A tryptophan stands out from the helical surface of this target, a bacterial TM2 domain-containing protein. Its broad indole ring lies in a stretch rich in leucine and isoleucine, just past a short loop. The binder is a helical miniprotein of 94 residues. All structures and binding outcomes described here are computed predictions, not assay results.

Target: MAQILKIDSSEVKIGTNDGKVITVPISSIAYPDPRENDTVNVYQDGKNYIIKKANPTSGIYQEDGGGGKKINKHLFVWVGTFLFGGLGVDRFLRGQIGVGICKLLFSWLTLGIWELVDWIIALTKAYGSAYGSVEEITFDAAGNYTK

Starting binder: MEALYKKLKGKSKEEQGAVEYMTAIRVSQRELGMPLSDTIIRNAARHTAYNFGVKSADDVMAVADDIEKNPGDISPKEIDEAADEIVEMRAAAA

Predicted structure:
């Protein structure tokens, strides 16, 4: 995944995940109305680049096999925990299926506090000392925050 | 939690939101082992205001402060006890 850093009248600067900056002509953008900070996929066709807008759902998490999970921290906090935390989606994304089912069935007994606490913790981890300097939260085999 | 829930049924949405906010802060700090920053606390109040249809996070925080300083039917002690129960419930599910 990559991100649009700057849009000029004739060219676009894109930051890649490995920390490199590439400059492409505005004609390489394969979708209408590109904006700064758009998340994009960069494809190279010979010397030419094709830039497509990334699907936010497809970027939610990556599985490494063996139980470890990585997920974009912004999606986890705001989509997984804030929007869908009451359904246990954040726990499913962490690989904690049992806890997610428990949350789905029993979180209402806490008057919404279970969901709110999970979101507060996620927010603190994502934008604090644990994961503030990285773009992905990592969970161990048990689904616990690694940091 | 059942006793606190019954007391909350007759309360205003501002009071219900304030209690949710107060309880959630306590649980979060207990489980993290550290105090929450002012920014996080304000965001929690905003989320609570959204959940209960309260006009603003400031209203939630003001009612919470009043409960802390001038407890009525619902006291900070009861909120502490509810937080303990929720910590235990979440740990049991893990």
């Amino acid at each position: 995944m990559a991100q649009i850093l700057k849009i000029d009248s004739s060219e676009v600067k894109i930051g890649t995940n490995d920390g490199k900056v590439i400059t492409v002509p505005i004609s390489s953008i394969a979708y209408p109305d590109p904006r700064e900070n758009d998340t994009v996929n960069v494809y190279q066709d010979g010397k030419n680049y094709i830039i497509k807008k990334a699907n936010p759902t497809s970027g939610i998490y990556q599985e490494d096999g063996g139980g470890g999970k990585k997920i974009n921290k912004h999606l986890f906090v705001w989509v997984g925990t804030f929007l869908f935390g009451g359904l246990g989606v954040d726990r499913f994304l962490r690989g904690q299926i049992g806890v997610g089912i428990c949350k789905l069935l029993f979180s209402w007994l806490t008057l919404g506090i279970w969901e709110l606490v999970d979101w507060i913790i996620a927010l603190t981890k994502a934008y604090g000392s644990a994961y503030g300097s990285v773009e992905e939260i990592t969970f161990d085999a048990a689904g616990n925050y690694t940091k | 939690m059942e006793a606190l829930y019954k007391k909350l049924k007759g309360k205003s949405k501002e009071e219900q939101g304030a209690v949710e906010y107060m309880t959630a802060i306590r649980v979060s700090q207990r489980e993290l082992g550290m105090p929450l920053s002012d920014t996080i606390i304000r965001n929690a109040a905003r989320h609570t205001a959204y959940n209960f249809g309260v006009k603003s996070a400031d209203d939630v925080m003001a009612v919470a402060d009043d409960i802390e300083k001038n407890p009525g039917d619902i006291s900070p002690k009861e909120i502490d006890e509810a937080a303990d129960e929720i910590v235990e419930m979440r740990a049991a599910a893990a």

At the outset, binder helices 2 and 3 cover target Leu116, Ile120 and their neighbors, helix 5 lies against target Trp114, and the N-terminal end reaches target Leu111. Every substitution is made in the binder. Each mutant is built from and compared with the reference, the best design so far.

## Mutant 1

Glu20→Asn + His47→Thr scores above the starting design and becomes the reference. Glu20 lies against target Ile113 and Leu116. The shorter, neutral asparagine keeps Ile113 and forms a hydrogen bond to the backbone of target Leu111. Thr47 retains the histidine's partners, target Phe82, Leu116 and Trp119. Trading a charge near nonpolar residues for a hydrogen bond plausibly helps, though either substitution could be responsible.

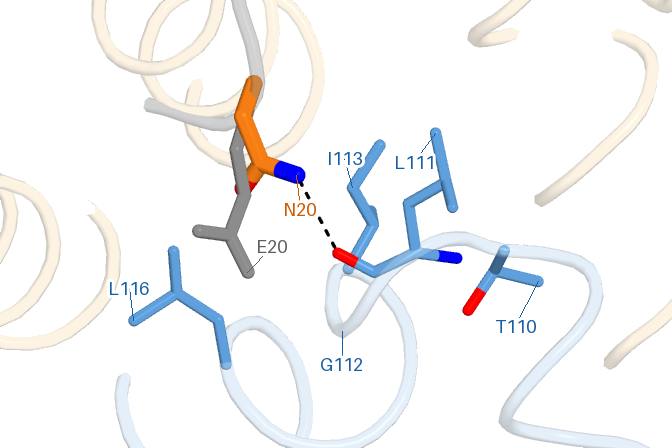
Glu20→Asn beside target Leu111, Ile113 and Leu116, with the old side chain gray, the new one orange and target residues blue. Each close-up shows one of several predicted models, with close polar atoms joined by dashes; some don't hold up in repeat predictions, and the text doesn't count them.

## Mutant 2

Leu32→Lys + Met34→Lys is expected to reduce affinity sharply. Leu32, in helix 2, covers target Ile121 and Thr124. In the mutant the binder shifts, Lys32 bonds to the backbone of target Leu111, and binder Ser28 and Leu36 leave target Ile120. Position 34 makes no lasting contact in either form, so the charge at 32 is the likelier cause.

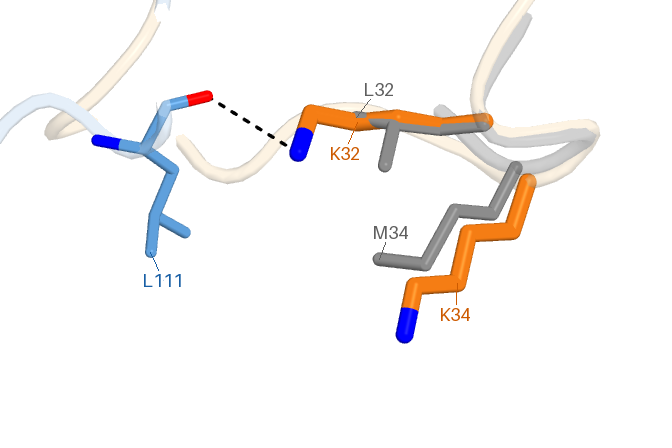
Leu32→Lys + Met34→Lys with target Leu111, the old binder laid onto the new pose.

## Mutant 3

Asn43→Ser + Ala94→Leu scores level with the reference, which stays. Asn43 rests against target Leu123, whereas serine only grazes it and Trp119. The terminal leucine makes fuller contact with target Val99 than alanine does. These changes may be minor, or may cancel.

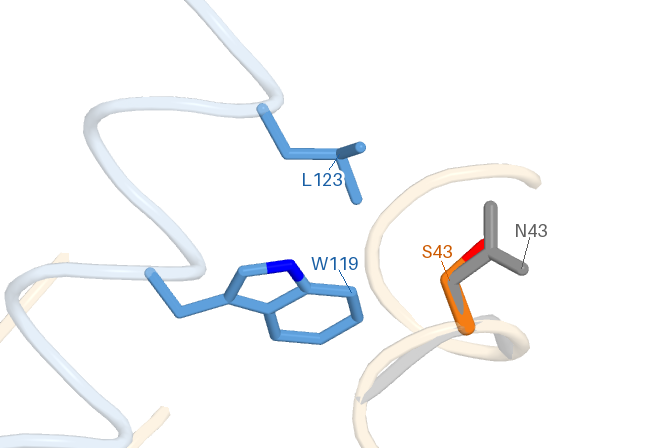
Asn43→Ser near target Trp119 and Leu123, the old binder laid onto the new pose.

## Mutant 4

With Met89→Leu + Ala93→Ser, predicted affinity is essentially unchanged, and the pair is not kept. Leucine takes over the methionine's contact with target Trp114, and serine, like alanine, fits against target Cys102 and Trp114. Helix 5 appears to tolerate replacements of similar size here.

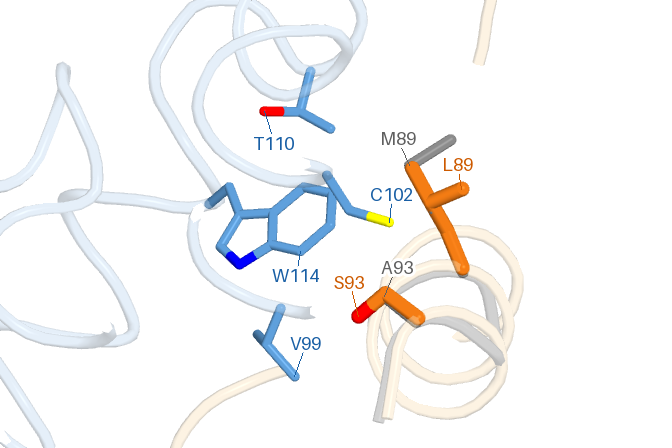
Met89→Leu + Ala93→Ser beside target Val99, Cys102, Thr110 and Trp114.

## Mutant 5

Ala24→Gly + Glu31→Lys scores far below the reference. No reliable binding arrangement emerges, so new contacts cannot be read. In the reference, Ala24 meets target Leu116, and Glu31 brushes target Val117 and Ile121. Glycine removes a methyl group and may loosen helix 2, but the charge reversal could also contribute.

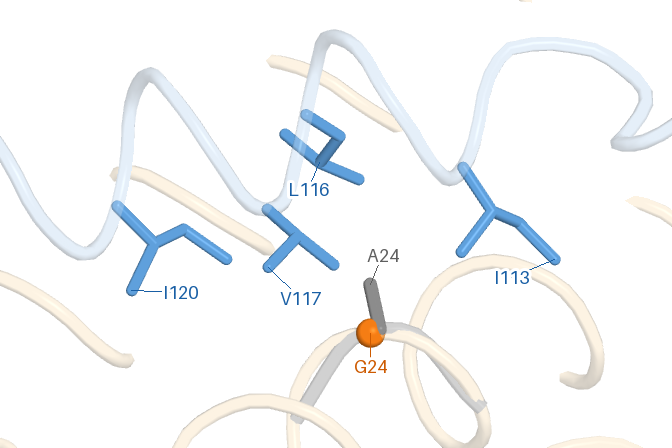
Ala24→Gly near target Ile113, Leu116, Val117 and Ile120, the mutant laid onto the earlier design's pose.

## Mutant 6

Asp59→Glu leaves the score about where it was and is not adopted. This helix 4 position has no persistent contact with the target as either residue, and the charge is conserved.

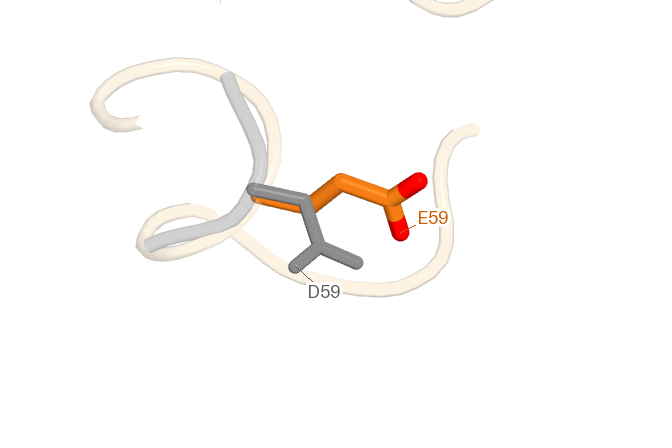
Asp59→Glu, with no target residue close enough to be drawn.

## Mutant 7

A large reduction in affinity is expected from Leu32→Ile + Ile86→Tyr. Ile32 preserves the contacts with target Ile121 and Thr124. Tyr86 keeps target Thr110 and Ile113 and also reaches Trp114, bonding to its backbone. However, binder Met89 loses its contact with that tryptophan, and binder Asn20 and Arg90 lose their hydrogen bonds to the target backbone. The bulky ring may crowd its neighbors, although an effect of the branched Ile32 cannot be excluded.

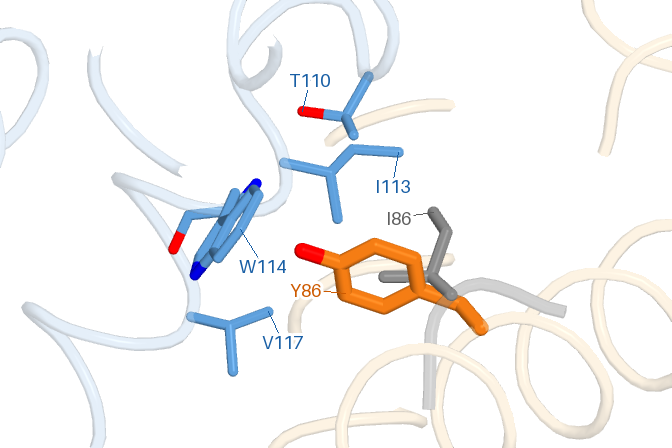
Ile86→Tyr beside target Thr110, Ile113, Trp114 and Val117.

## Mutant 8

Ala24→Leu + Glu31→Asp scores on a par with the reference and is set aside. Leu24 extends from target Leu116 to Val117, and Asp31 settles against target Ile121. Binder Ile40 replaces Ala44 against target Ile120, while binder Arg90 loses its hydrogen bond to target Trp114. Position 24 seems to have room for a larger hydrophobic group, without a net benefit in this pair.

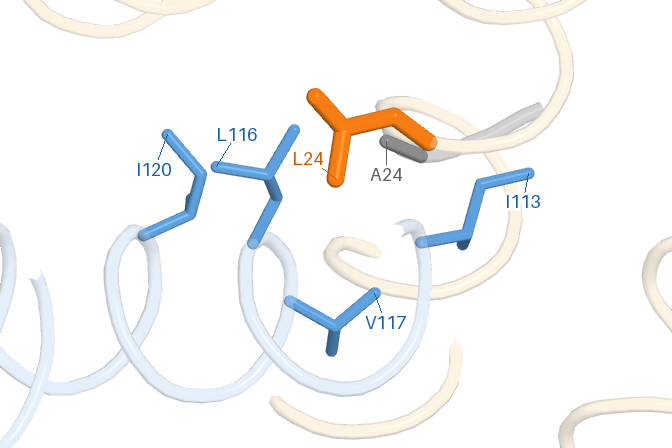
Ala24→Leu among target Ile113, Leu116, Val117 and Ile120.

## Mutant 9

Thr48→Asp is expected to reduce affinity. Both residues only skim target Leu116, so the contacts do not explain the loss. A carboxylate may be costly beside this nonpolar patch, or aspartate may destabilize helix 3.

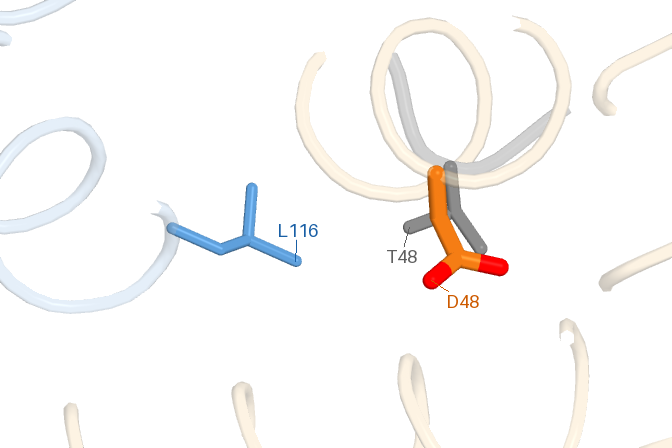
Thr48→Asp next to target Leu116.

## Mutant 10

For Lys13→Pro + Glu85→Ala, the score holds roughly steady, and the reference stands. Neither position engages the target consistently, before or after. Proline often disrupts helices, but position 13 lies near the start of helix 2, where it is more easily accommodated.

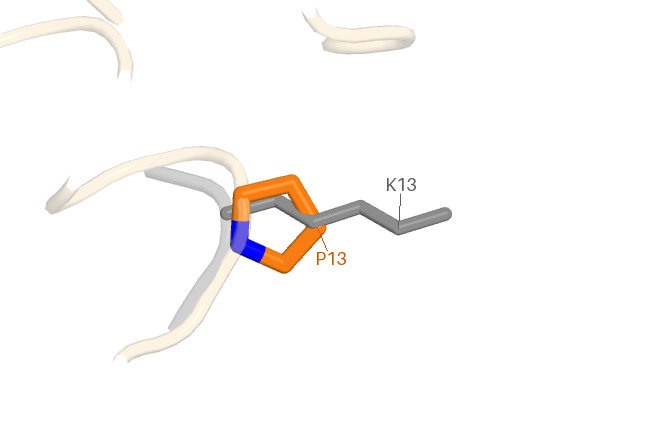
Lys13→Pro, with no target residue near enough to be shown.

## Mutant 11

Glu31→Asp alone has little effect on predicted affinity and is not retained. As in mutant 8, aspartate makes firmer contact with target Ile121, and binder Arg90 loses its bond to the backbone of target Trp114. Either acidic residue appears acceptable at 31.

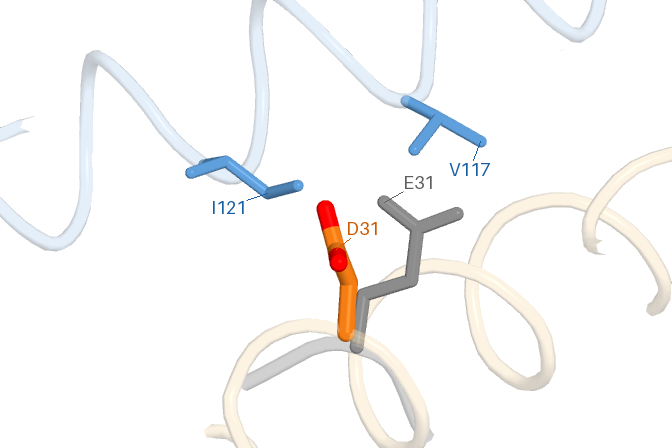
Glu31→Asp beside target Val117 and Ile121.

## Mutant 12

Tyr5→Leu + Met89→Ala scores far below the reference. Leu5 still meets target Leu111, but Ala89 no longer reaches target Trp114, and binder Ile86 loses target Thr110. Since leucine is tolerated at 89 in mutant 4, that position probably needs nonpolar bulk. Removing the ring at 5 may also be costly.

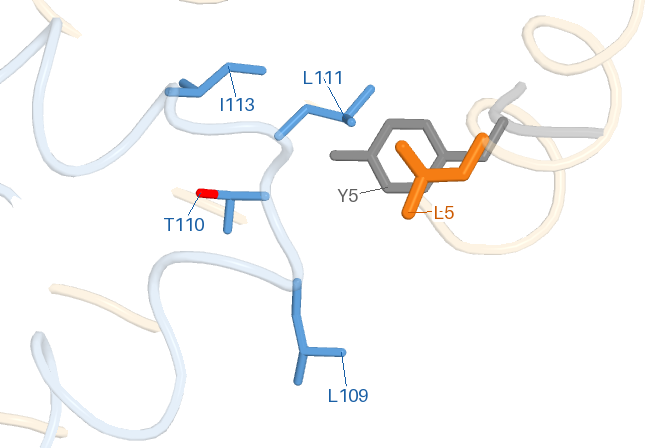
Tyr5→Leu near target Leu109, Thr110, Leu111 and Ile113.

## Mutant 13

Asn51→Arg + Arg90→Lys is expected to enhance affinity, and both substitutions enter the reference. Asn51 has no regular partner, whereas the long arginine reaches from helix 3 to bond with the backbone of target Phe82. Lys90 keeps the salt bridge to target Asp118 and the contact with Trp114, and remains near the like-charged target Arg91. It gives up target Val117 and the hydrogen bond to Trp114. Binder Glu31 also closes on target Ile121. The added reach at 51 is a plausible source of the gain, but this pair does not isolate it.

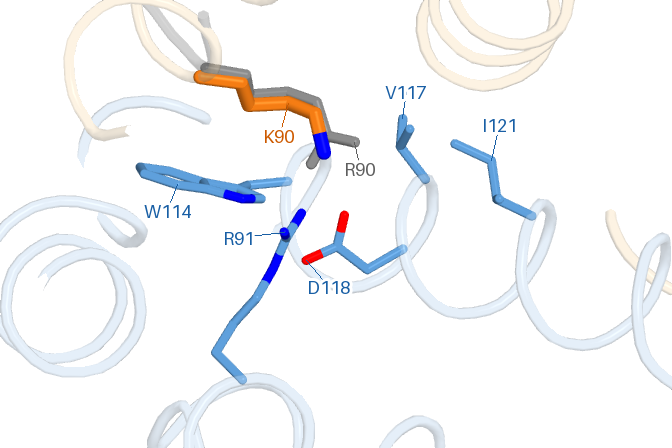
Arg90→Lys among target Arg91, Trp114, Val117, Asp118 and Ile121.

## Mutant 14

Tyr5→Trp scores above the reference and replaces it. Tyrosine in helix 1 contacts only target Leu111. Tryptophan spreads across target Thr110, Leu111 and Ile113 and forms a hydrogen bond to the backbone of Leu109. Binder Met1 leaves target Thr110, and binder Arg51 moves its backbone bond from target Phe82 to Gly112. This single substitution accounts for the gain, probably because indole combines a broad nonpolar face with an NH donor suited to the target's loop.

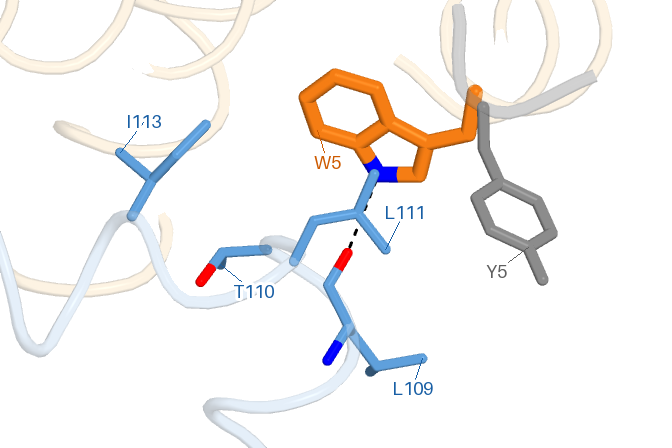
Tyr5→Trp against target Leu109, Thr110, Leu111 and Ile113.

## Mutant 15

Arg51→Val + Ala94→Leu is expected to reduce affinity. Arg51 lies against target Gly112 and bonds to its backbone, but the short, nonpolar valine does neither. Leu94 and binder Ala93 gain contact with target Val99. Because Leu94 also appears in the neutral mutant 3, losing the arginine is the more likely cause.

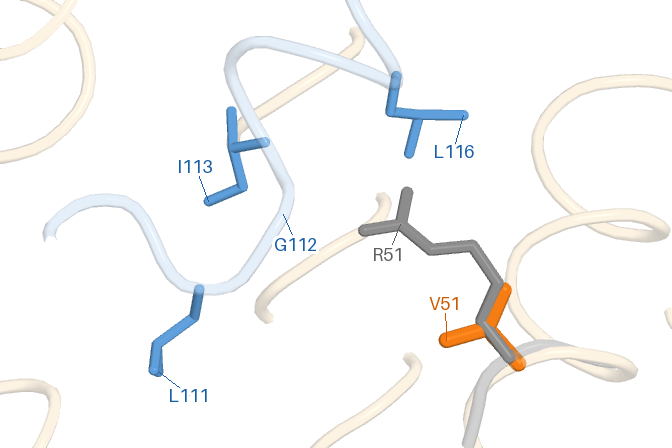
Arg51→Val near target Leu111, Gly112, Ile113 and Leu116.

## Mutant 16

The score for Ala24→Gly + Ile86→Met falls far below that of the reference, and the model cannot place the binder with confidence. The original residues cover target Leu116 (Ala24) and Thr110 and Ile113 (Ile86). The resemblance to mutant 5 casts suspicion on Gly24, though glycine is not tested alone and Met86 may share the blame.

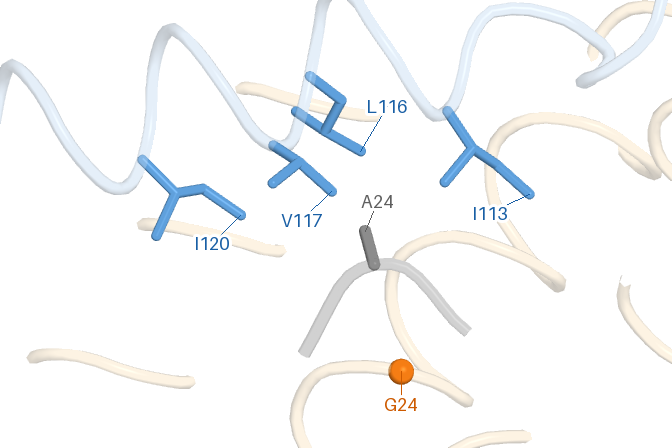
Ala24→Gly beside target Ile113, Leu116, Val117 and Ile120, the mutant laid onto the earlier design's pose.

## Mutant 17

Leu36→Lys + Ala44→Tyr is expected to reduce affinity greatly. Loop residue Leu36 and helix 3 residue Ala44 both meet target Ile120. Lys36 loses that contact, while Tyr44 spreads over target Leu116, Val117 and Ile120. Binder Ser28 and Glu31 part from target Ile120 and Ile121, respectively, and fresh contacts from binder Met1 and Ile40 do not compensate. The ring may wedge helix 2 away, the charge may disturb a nonpolar cluster, or both.

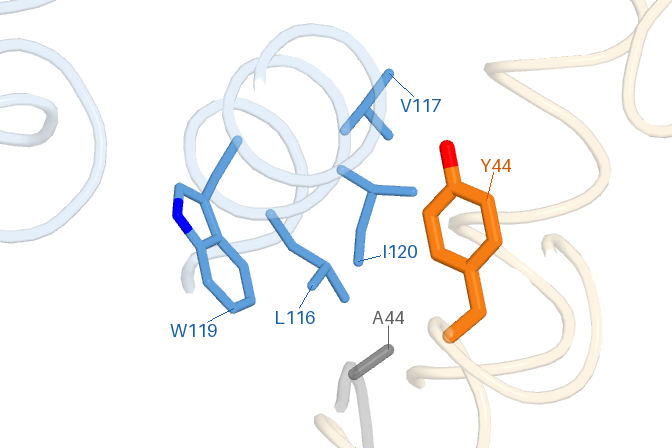
Ala44→Tyr among target Leu116, Val117, Trp119 and Ile120.

## Mutant 18

Lys90→Arg scores about the same as the reference, so lysine stays. Arginine recovers target Val117 and the backbone bond to Trp114, and both residues pair with target Asp118. Binder Met89 gains target Phe106, while binder Glu31 moves away from target Asp118 and Ile121. The near equivalence of these two bases suggests that Arg51 supplies the gain in mutant 13.

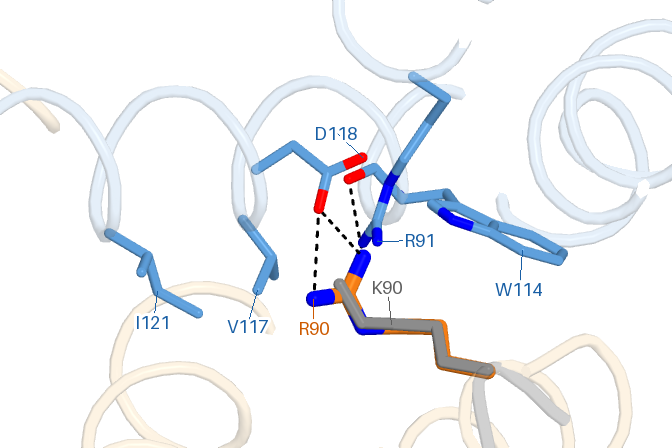
Lys90→Arg beside target Arg91, Trp114, Val117, Asp118 and Ile121.

## The resulting design

The best design is mutant 14, carrying Tyr5→Trp + Glu20→Asn + His47→Thr + Asn51→Arg + Arg90→Lys. It scores far above the starting binder, and its interface is predicted with confidence.

Final binder: MEALWKKLKGKSKEEQGAVNYMTAIRVSQRELGMPLSDTIIRNAARTTAYRFGVKSADDVMAVADDIEKNPGDISPKEIDEAADEIVEMKAAAA

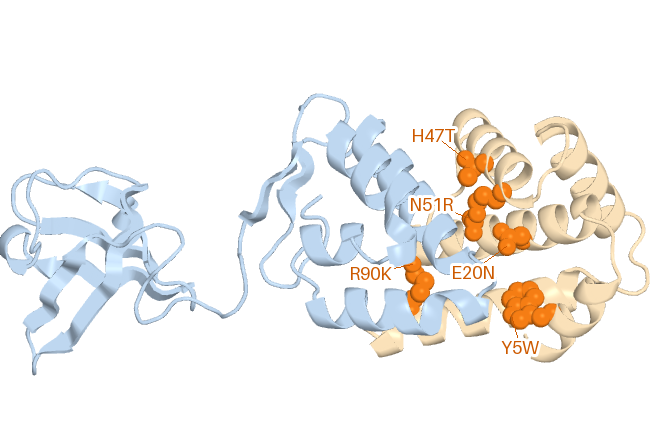
The whole final complex, with the target pale blue, the binder pale orange and side chains that differ from the start as orange spheres.

## What the target wants

The predictions favor hydrogen bonds to the backbone in and around the target's loop. Binder Trp5 bonds to target Leu109 while covering the adjoining residues, the short amide of Asn20 to Leu111, and the long side chain of Arg51 to Gly112. Tryptophan at 5 has the most direct support.

Along the target's helical face, they favor close, mostly nonpolar packing. Binder Ala24 and Thr47 meet target Leu116, Leu36 and Ala44 meet Ile120, and Leu32 meets Ile121 and Thr124. In helix 5, Ile86 covers target Thr110 and Ile113. Target Trp114 is well served by methionine or leucine at binder position 89 and a small residue at 93, with lysine or arginine at 90 also pairing with target Asp118.

The predictions disfavor aspartate at binder position 48. On the weaker evidence of paired substitutions, they also argue against glycine at 24, lysine at 32 or 36, tyrosine at 44 or 86, valine at 51, and shrinking the side chains at 5 and 89 together. Added bulk appears most useful when it reaches more of the target while leaving the main contacts in place.